Mutating a minibinder against a lipocalin-like protein

The target was a lipocalin-like domain-containing protein from Crepidotus variabilis.

Target sequence: MPTSDGYIKTTSSGSKFMAVFTINDTNYTFSGPLGGSSQPWNCNNASVTYKSRQKDLTSSRTFEGHVGPRKVRFQLENDVTITGTLDMPIHPPNSVSGTGSWTSNFEIKNAYED

Starting binder: GIRRGPELVKLTLKDGTEIKILKATVDDTDKNYVTVTLTLSLDEMEKIVKAGSVTLDIKNIKWDKDKEPKQQILPGKGDEFILIIIVKKP

Folding the sequences together gives this model.
């Protein structure tokens, strides 16, 4: 199964996350509210594992996950797995859940191209 | 110089929808790059994610259309998201 590298960030309150992965020079972002979290955390090194980029890294997906002590794992409803190494350990570890959304080639276009 | 204000930056979706920007900073002090720092709500960020693209207009600043912008989405404070966009000067 293909695996691509990226990172995961949470907001200061830990209320939401943003996971970003680079696949064939295109950024894919999975982000949303983070249920069950009570503290912020980050993974500078994270990975996404999927079968088909075009089918799997799209739409809104529910997830369940586990944070800590040193690693993060999100299991999405469509067999996509997001894993990461916590920049700082979390004790005690805890479960998280929610619904996140992908963008399938988030592009920044120039207003003057035309 | 470094300039601040949401009026300095326009983000527009394909359908003409303007993204509401809470805060914006435009830093053109580097000779090669312009760095745009945007504060967006969760709802506005989700519009961009779902659309898959956004058009960037920086007031009175042209940037090199032949060099793909770099972007980084970072956690903001509270429920806010920060979108950093770096474009190449002509």
């Amino acid at each position: 199964m293909p695996t691509s590298d990226g990172y995961i960030k949470t907001t200061s309150s830990g209320s939401k996350f943003m996971a970003v992965f680079t696949i064939n020079d295109t950024n894919y972002t999975f982000s949303g509210p983070l249920g069950g979290s009570s503290q912020p955390w980050n993974c500078n090194n994270a990975s996404v594992t999927y079968k088909s980029r075009q089918k799997d890294l799209t739409s809104s997906r529910t997830f369940e996950g586990h944070v800590g002590p040193r690693k993060v794992r999100f299991q999405l409803e469509n067999d996509v797995t997001i894993t990461g190494t916590l920049d700082m350990p979390i004790h005690p570890p805890n479960s998280v859940s929610g619904t996140g959304s992908w963008t399938s080639n988030f592009e920044i276009k120039n207003a003057y191209e035309d | 110089g470094i300039r601040r204000g949401p009026e300095l930056v326009k983000l527009t979706l394909k359908d003409g929808t303007e993204i509401k920007i809470l805060k914006a900073t435009v830093d053109d002090t580097d000779k090669n790059y312009v760095t745009v720092t945007l504060t967006l709500s969760l709802d506005e960020m989700e519009k961009i994610v779902k659309a898959g693209s956004v058009t960037l207009d920086i007031k009175n600043i042209k940037w090199d259309k032949d060099k793909e912008p770099k972007q980084q989405i970072l956690p903001g404070k509270g429920d806010e998201f920060i979108l950093i966009i770096i474009v190449k000067k002509p």

Every structure and outcome described here was computed, not measured.

Trial 1 made the binder mutations Ile48→Tyr, Asp64→Asn and Glu80→Phe. Computed binding stayed about level, and the starting design was retained. In the first helix, Tyr48 lay against target Phe106 as isoleucine had. Loop residue Asn64 lost a faint contact with target Asn110, and strand residue Phe80 only grazed target Thr11 and Lys16, so the added rings found little new surface.

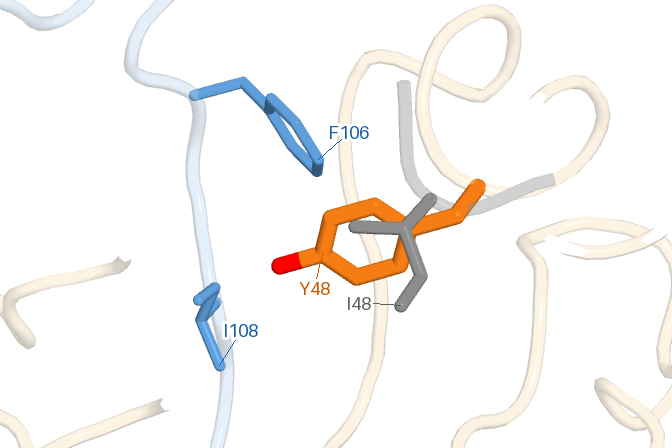
Ile48→Tyr near target Phe106 and Ile108, with the old side chain gray, the new one orange and target residues blue. Here and below, any dashes link polar atoms that lie close in one sampled model; the description keeps to bonds found in a majority of the models.

Trial 2 tried Val49→Ile, Lys77→Trp and Ile85→Met, again with no real change in predicted affinity. Helix position 49 still touched target Thr103, strand position 85 still touched target Ile108, and position 77 had no lasting contact either way. The hydrophobic swaps apparently just reproduced existing packing.

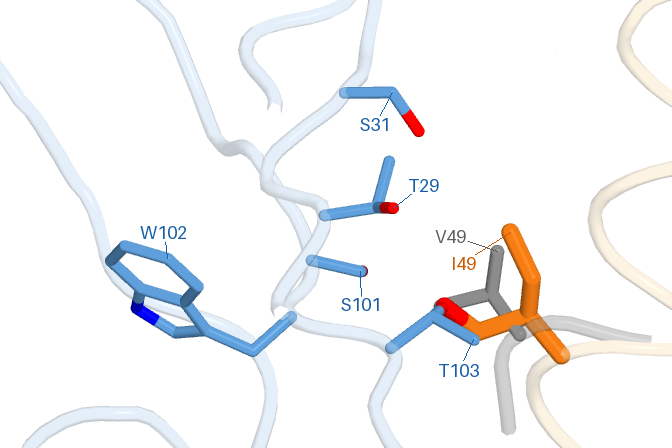
Val49→Ile with target Thr29, Ser31 and Thr103.

Trial 3 combined Val54→Phe, Leu56→Asp and Pro75→Tyr, and came out behind in the prediction. No reliable pose emerged. Binder Val54 and Leu56 had paired through their backbones with the target strand at Glu107 and Lys109, while covering target Phe106 and Ile108. Added bulk and a charge may have disturbed that hydrophobic seam, though replacing Pro75, beside target Lys9, could also have mattered.

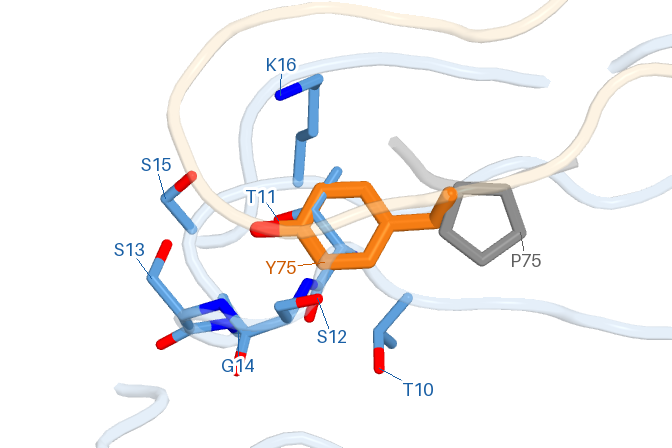
Pro75→Tyr laid onto the earlier pose, near target Thr10 through Lys16.

In trial 4, Ser53→Thr, Gln71→Leu and Glu80→Trp left computed binding roughly unchanged and were not kept. Leucine cannot make the side-chain hydrogen bond that binder Gln71 gave to the backbone of target Phe106, but the pose was too uncertain to show what replaced it.

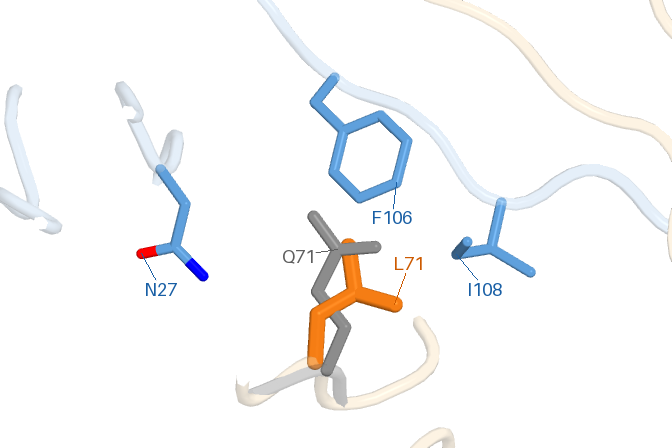
Gln71→Leu laid onto the earlier pose, with target Asn27, Phe106 and Ile108.

Trial 5 introduced Gln71→Met, Ile73→Phe and Pro75→Trp along one binder strand. The prediction was about even, so the starting design stayed. Ile73 had rested on target Met18 and Thr29, and Pro75 on target Lys9. The model could not place the variant reliably, leaving the fit of the larger rings unknown.

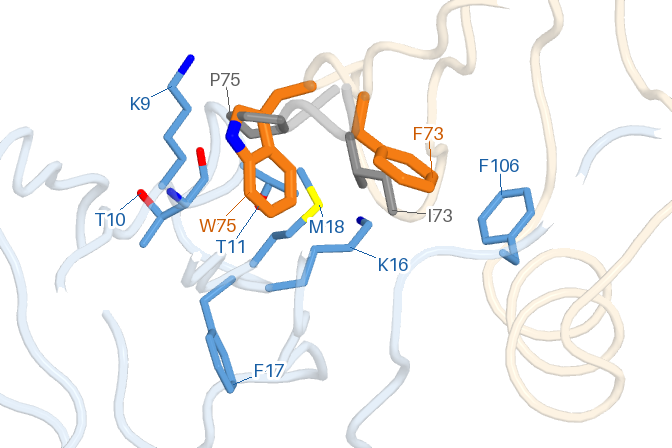
Pro75→Trp and Ile73→Phe near target Lys9, Met18 and Phe106.

With Leu42→Pro, Ile48→Ala and Asp79→Asn in trial 6, computed binding went up sharply, and this became the best design so far. The binder shifted on the target. Helix residue Pro42 met target Thr11, Ala48 still reached target Phe106, and the now neutral loop residue Asn79 hydrogen-bonded to target Ser12. Binder Glu46 gained a salt bridge to target Lys16 and packing against Met18. The smaller side chain at 48 may have let the helix resettle, but no mutation was tested alone.

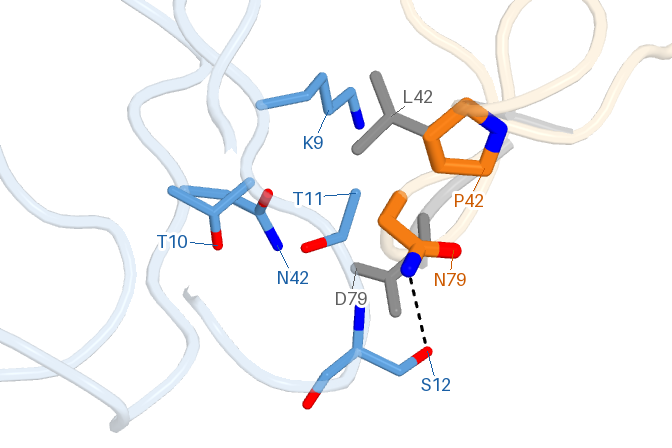
Asp79→Asn and Leu42→Pro, with the old binder laid onto the new pose, near target Lys9, Thr11 and Ser12.

Trial 7 added Glu46→Asp, Lys50→Phe and Leu56→Met to that design. Predicted affinity was lower, and they were dropped. Asp46 kept the salt bridge to target Lys16, Phe50 lost a marginal contact with target Ser31, and Met56 still covered target Ile108. These small differences did not explain the decline.

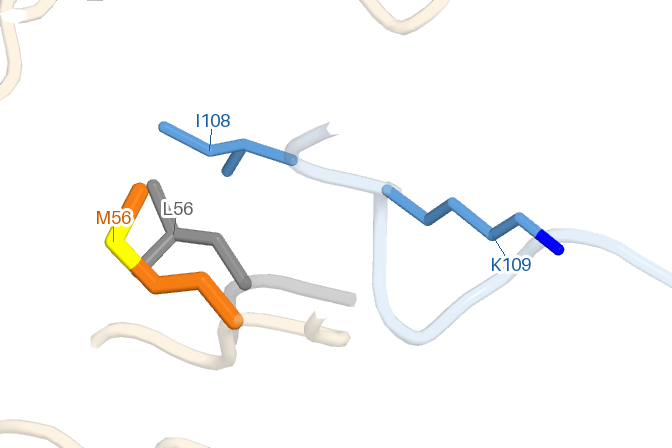
Leu56→Met beside target Ile108 and Lys109.

Trial 8, with Ser53→Arg, Val54→Ile and Gln71→Val, was predicted to destabilize the complex greatly. Ile54 preserved the strand pairing, and Arg53 lay against target Glu107 and Lys109 without forming a salt bridge. Val71 lost the hydrogen bond to the target Phe106 backbone and the contact with Asn105, while binder Ile73 lost its backbone bond to target Asn27. Those polar links may have mattered in this pose.

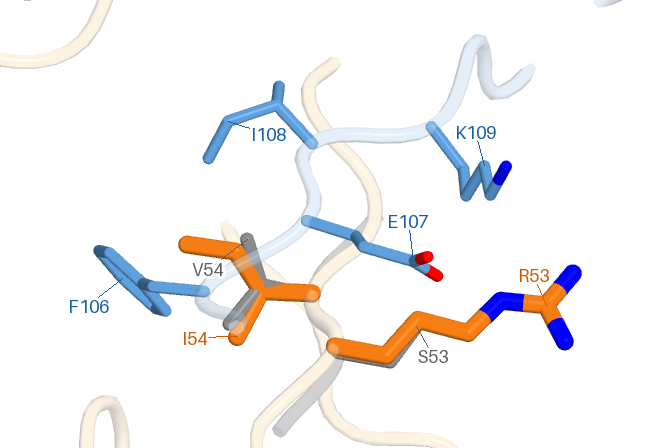
Val54→Ile and Ser53→Arg along target Phe106 through Lys109.

Trial 9 made Pro42→Leu, Glu46→Asp and Phe81→His. It came out ahead in the prediction and became the best design so far, retaining Ala48 and Asn79. Where proline had touched only target Thr11, Leu42 spread across target Lys9 through Thr11 and Lys16 through Met18. Asp46 held the Lys16 salt bridge and added a hydrogen bond to target Ser31, as did binder Lys50. On its strand, His81 kept phenylalanine's packing against target Tyr7, Lys9 and Met18, and its polar ring also hydrogen-bonded to Tyr7. Since Asp46 had also appeared in trial 7, its value may depend on its neighbors.

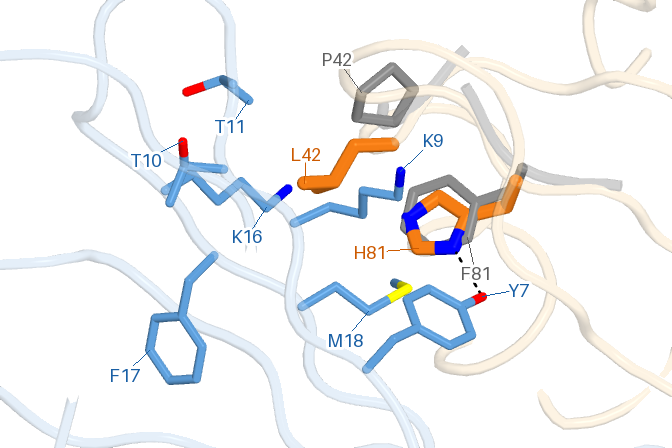
Phe81→His and Pro42→Leu with target Tyr7, Lys9, Thr11 and Met18.

Trial 10 changed that design's helix with Leu42→Lys, Asp43→Ala and Met45→Lys. Computed binding went down steeply, with no dependable pose. The mutations removed binder Asp43's salt bridge to target Lys16 and replaced two hydrophobic side chains, including Met45, which had spanned target Met18 and Phe106. Positive charges probably suited neither those greasy residues nor the nearby target lysines.

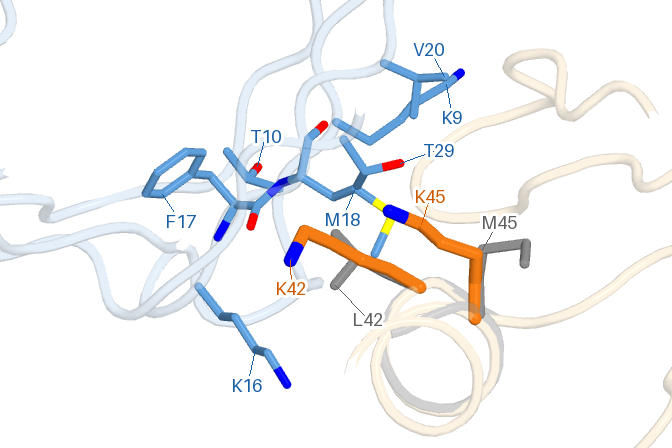
Leu42→Lys and Met45→Lys laid onto the earlier pose, near target Lys9, Lys16 and Met18.

Leu42→Ala, Asp46→Lys and Pro69→Leu followed in trial 11, and predicted affinity was much lower. The binder's position became uncertain. Alanine offered little of Leu42's packing surface, and Lys46 would be expected to repel target Lys16. Loop residue Pro69, which had touched target Ile108, was lost too, so the cause could not be isolated.

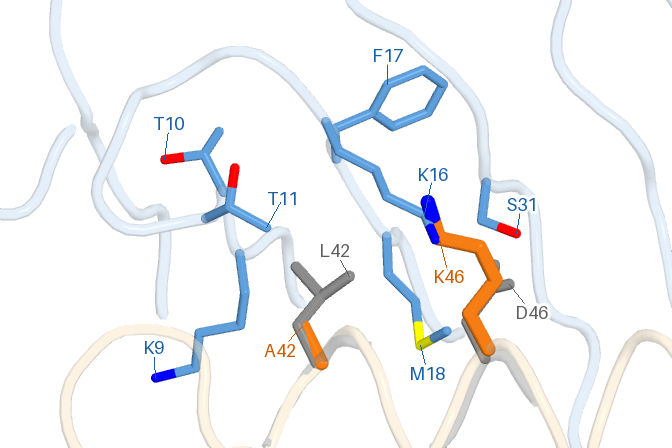
Leu42→Ala and Asp46→Lys laid onto the earlier pose, near target Lys16, Met18 and Ser31.

Trial 12 introduced Thr55→Asp, Gly78→Asp and Asn79→Asp, and came out far behind in the prediction, without a trustworthy pose. Binder Thr55 had touched target Ala111, Asn79 had touched target Thr11, and the Gly78 backbone had bonded to target Lys9 and Asn42. That loop may need glycine's freedom to bend, and the added charges may have been costly to bury.

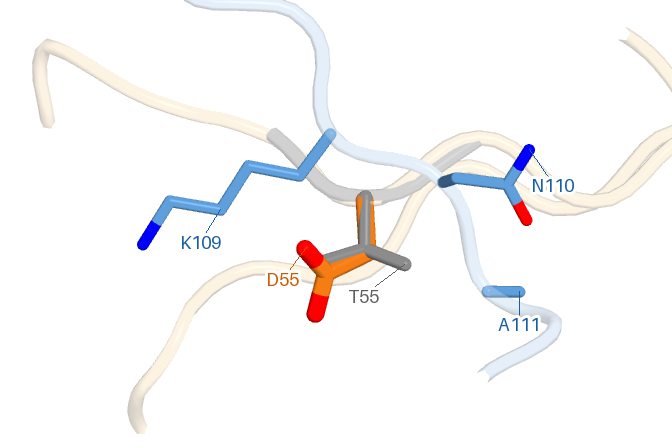
Thr55→Asp laid onto the earlier pose, beside target Lys109, Asn110 and Ala111.

In trial 13, Leu42→Gly, Gly76→Pro and Gly78→Ala were predicted to destabilize the complex severely. No clear pose remained. Both binder glycines had made backbone hydrogen bonds to target Lys9, a geometry that proline, rigid and lacking an amide hydrogen, might well disrupt. Glycine at 42 also removed all of leucine's side-chain packing.

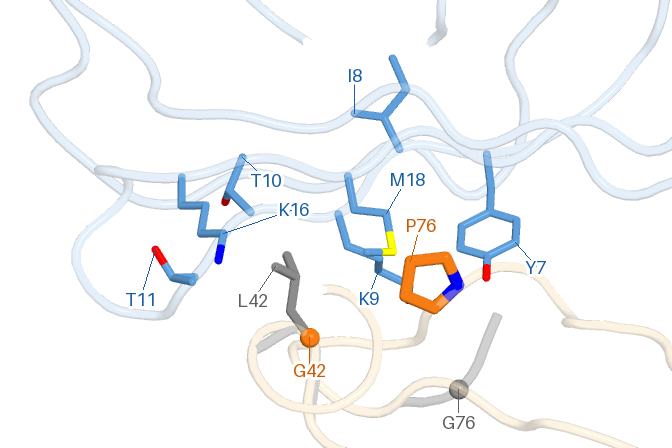
Leu42→Gly and Gly76→Pro laid onto the earlier pose, near target Tyr7, Lys9 and Lys16.

Trial 14 tested Gln72→Phe, Pro75→Ile and Leu83→Glu. Computed binding went down heavily, and the variant could not be placed with confidence. Binder Gln72 had only brushed target Asn27, whereas Pro75 had rested on target Tyr7 and Leu83 on target Phe106. A carboxylate against that nonpolar ring was a plausible cause, though an unproven one.

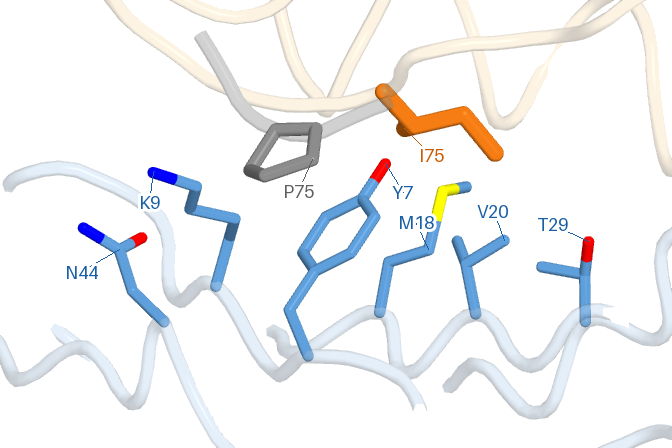
Pro75→Ile laid onto the earlier pose, near target Tyr7, Lys9 and Asn44.

For trial 15, Lys50→Ala, Leu56→Val and Pro75→Arg, predicted affinity was lower. Val56 still met target Ile108, and Arg75 gained a hydrogen bond to the target Asn44 backbone. However, Ala50 could not bond to target Ser31, binder Leu42 and Asp46 stopped packing against target Lys16, and binder Val54 left target Ile108. The losses apparently outweighed the new bonds.

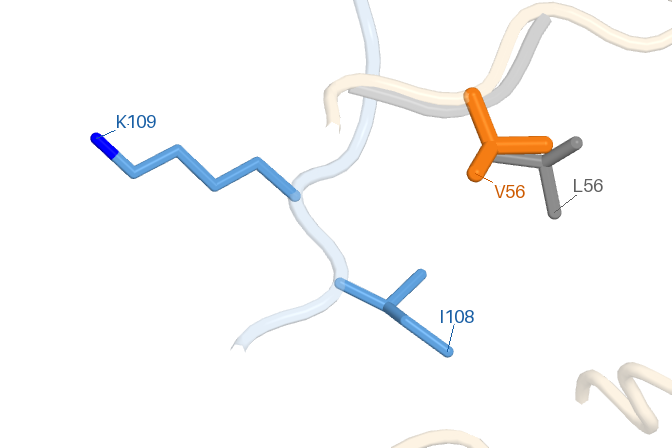
Leu56→Val beside target Ile108 and Lys109.

Trial 16 made Asp46→Glu, Ser53→Pro and Leu83→Ala, and fell well behind in the prediction. Glu46 kept its bonds to target Lys16 and Ser31, and Ala83 still touched target Phe106. Binder Gly52 lost its backbone bond to target Glu107, suggesting that the adjacent proline distorted the start of the paired strand. Binder Leu42 also lost target Lys16, and Lys50 lost target Ser31.

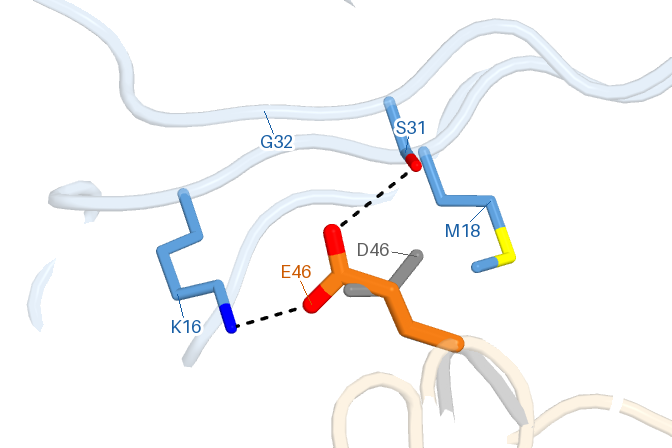
Asp46→Glu with target Lys16, Met18 and Ser31.

With Val49→His, Gln71→Leu and His81→Val in trial 17, computed binding went down by a wide margin. His49 gained a hydrogen bond to target Thr29, but Leu71 gave up the one to the target Phe106 backbone. Val81 scarcely reached target Tyr7, losing the ring's hydrogen bond and its packing on target Lys9 and Met18. Since Leu71 had appeared without a net penalty in trial 4, albeit in a different background, the lost ring may have counted for more.

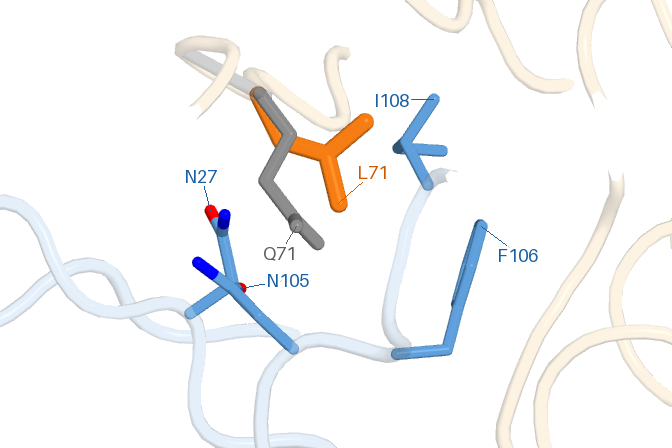
Gln71→Leu with target Asn27, Asn105, Phe106 and Ile108.

Trial 18 brought in Leu42→Tyr, Val49→Leu and Leu56→Asn, which were predicted to destabilize the complex. Tyr42 hydrogen-bonded to the target Phe17 backbone but lost target Lys9 and Thr10. Leu49 reached target Met18 and Thr29, and Asn56 kept the strand pairing while setting a polar group against target Ile108. Binder Asp46 lost its salt bridge to target Lys16, perhaps because the bulkier residues nudged the helix.

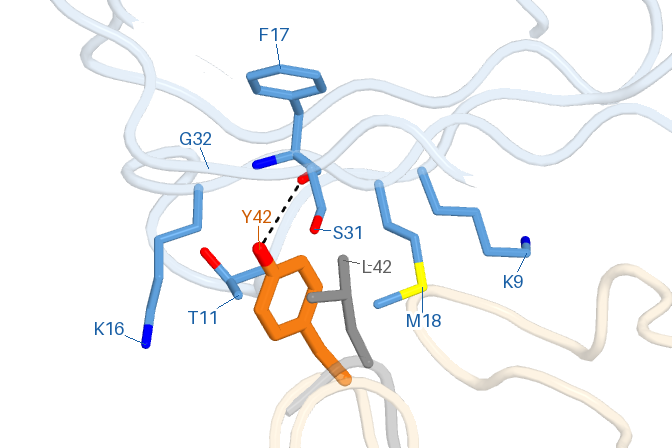
Leu42→Tyr near target Lys9, Lys16, Phe17 and Met18.

The best design overall came from trial 9, with a confidently modelled interface and much higher predicted affinity than the start. It carried Ile48→Ala, Glu46→Asp, Asp79→Asn and Phe81→His, with position 42 back at leucine.

Final binder: GIRRGPELVKLTLKDGTEIKILKATVDDTDKNYVTVTLTLSLDEMDKAVKAGSVTLDIKNIKWDKDKEPKQQILPGKGNEHILIIIVKKP

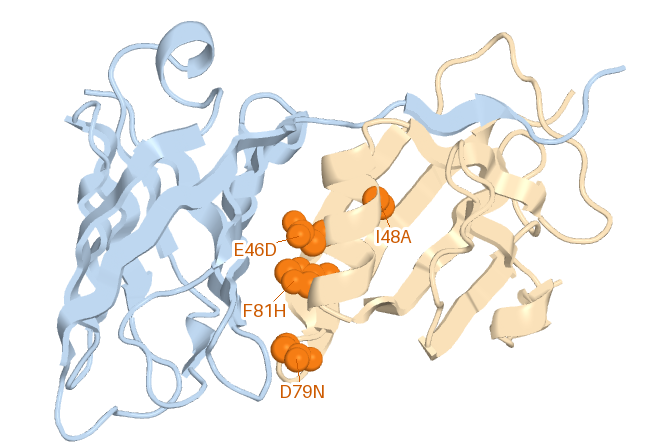
The final complex, with the target pale blue, the binder pale orange and side chains that differ from the start as orange spheres.

The predictions favored a binder that paired its backbone with target Glu107 and Lys109, through Gly52, Val54 and Leu56, and covered target Phe106 and Ile108 with moderately sized hydrophobic side chains at 45, 49, 54, 56, 83 and 85. On the helix, they favored Leu42 against the target patch around Thr11 and Met18, acids at 43 and 46 facing target Lys16, and Lys50 reaching target Ser31, with a small residue at 48. Elsewhere they favored Gln71 bonding to the target Phe106 backbone, glycines at 76 and 78 beside target Lys9, a neutral Asn79, and a polar ring at 81 against target Tyr7.

Because mutations came in groups, these preferences remain inferences. The predictions argued for avoiding positive charge near target Lys16, charged groups on the hydrophobic seam, proline at the start of the paired strand, and new contacts that come at the expense of established ones.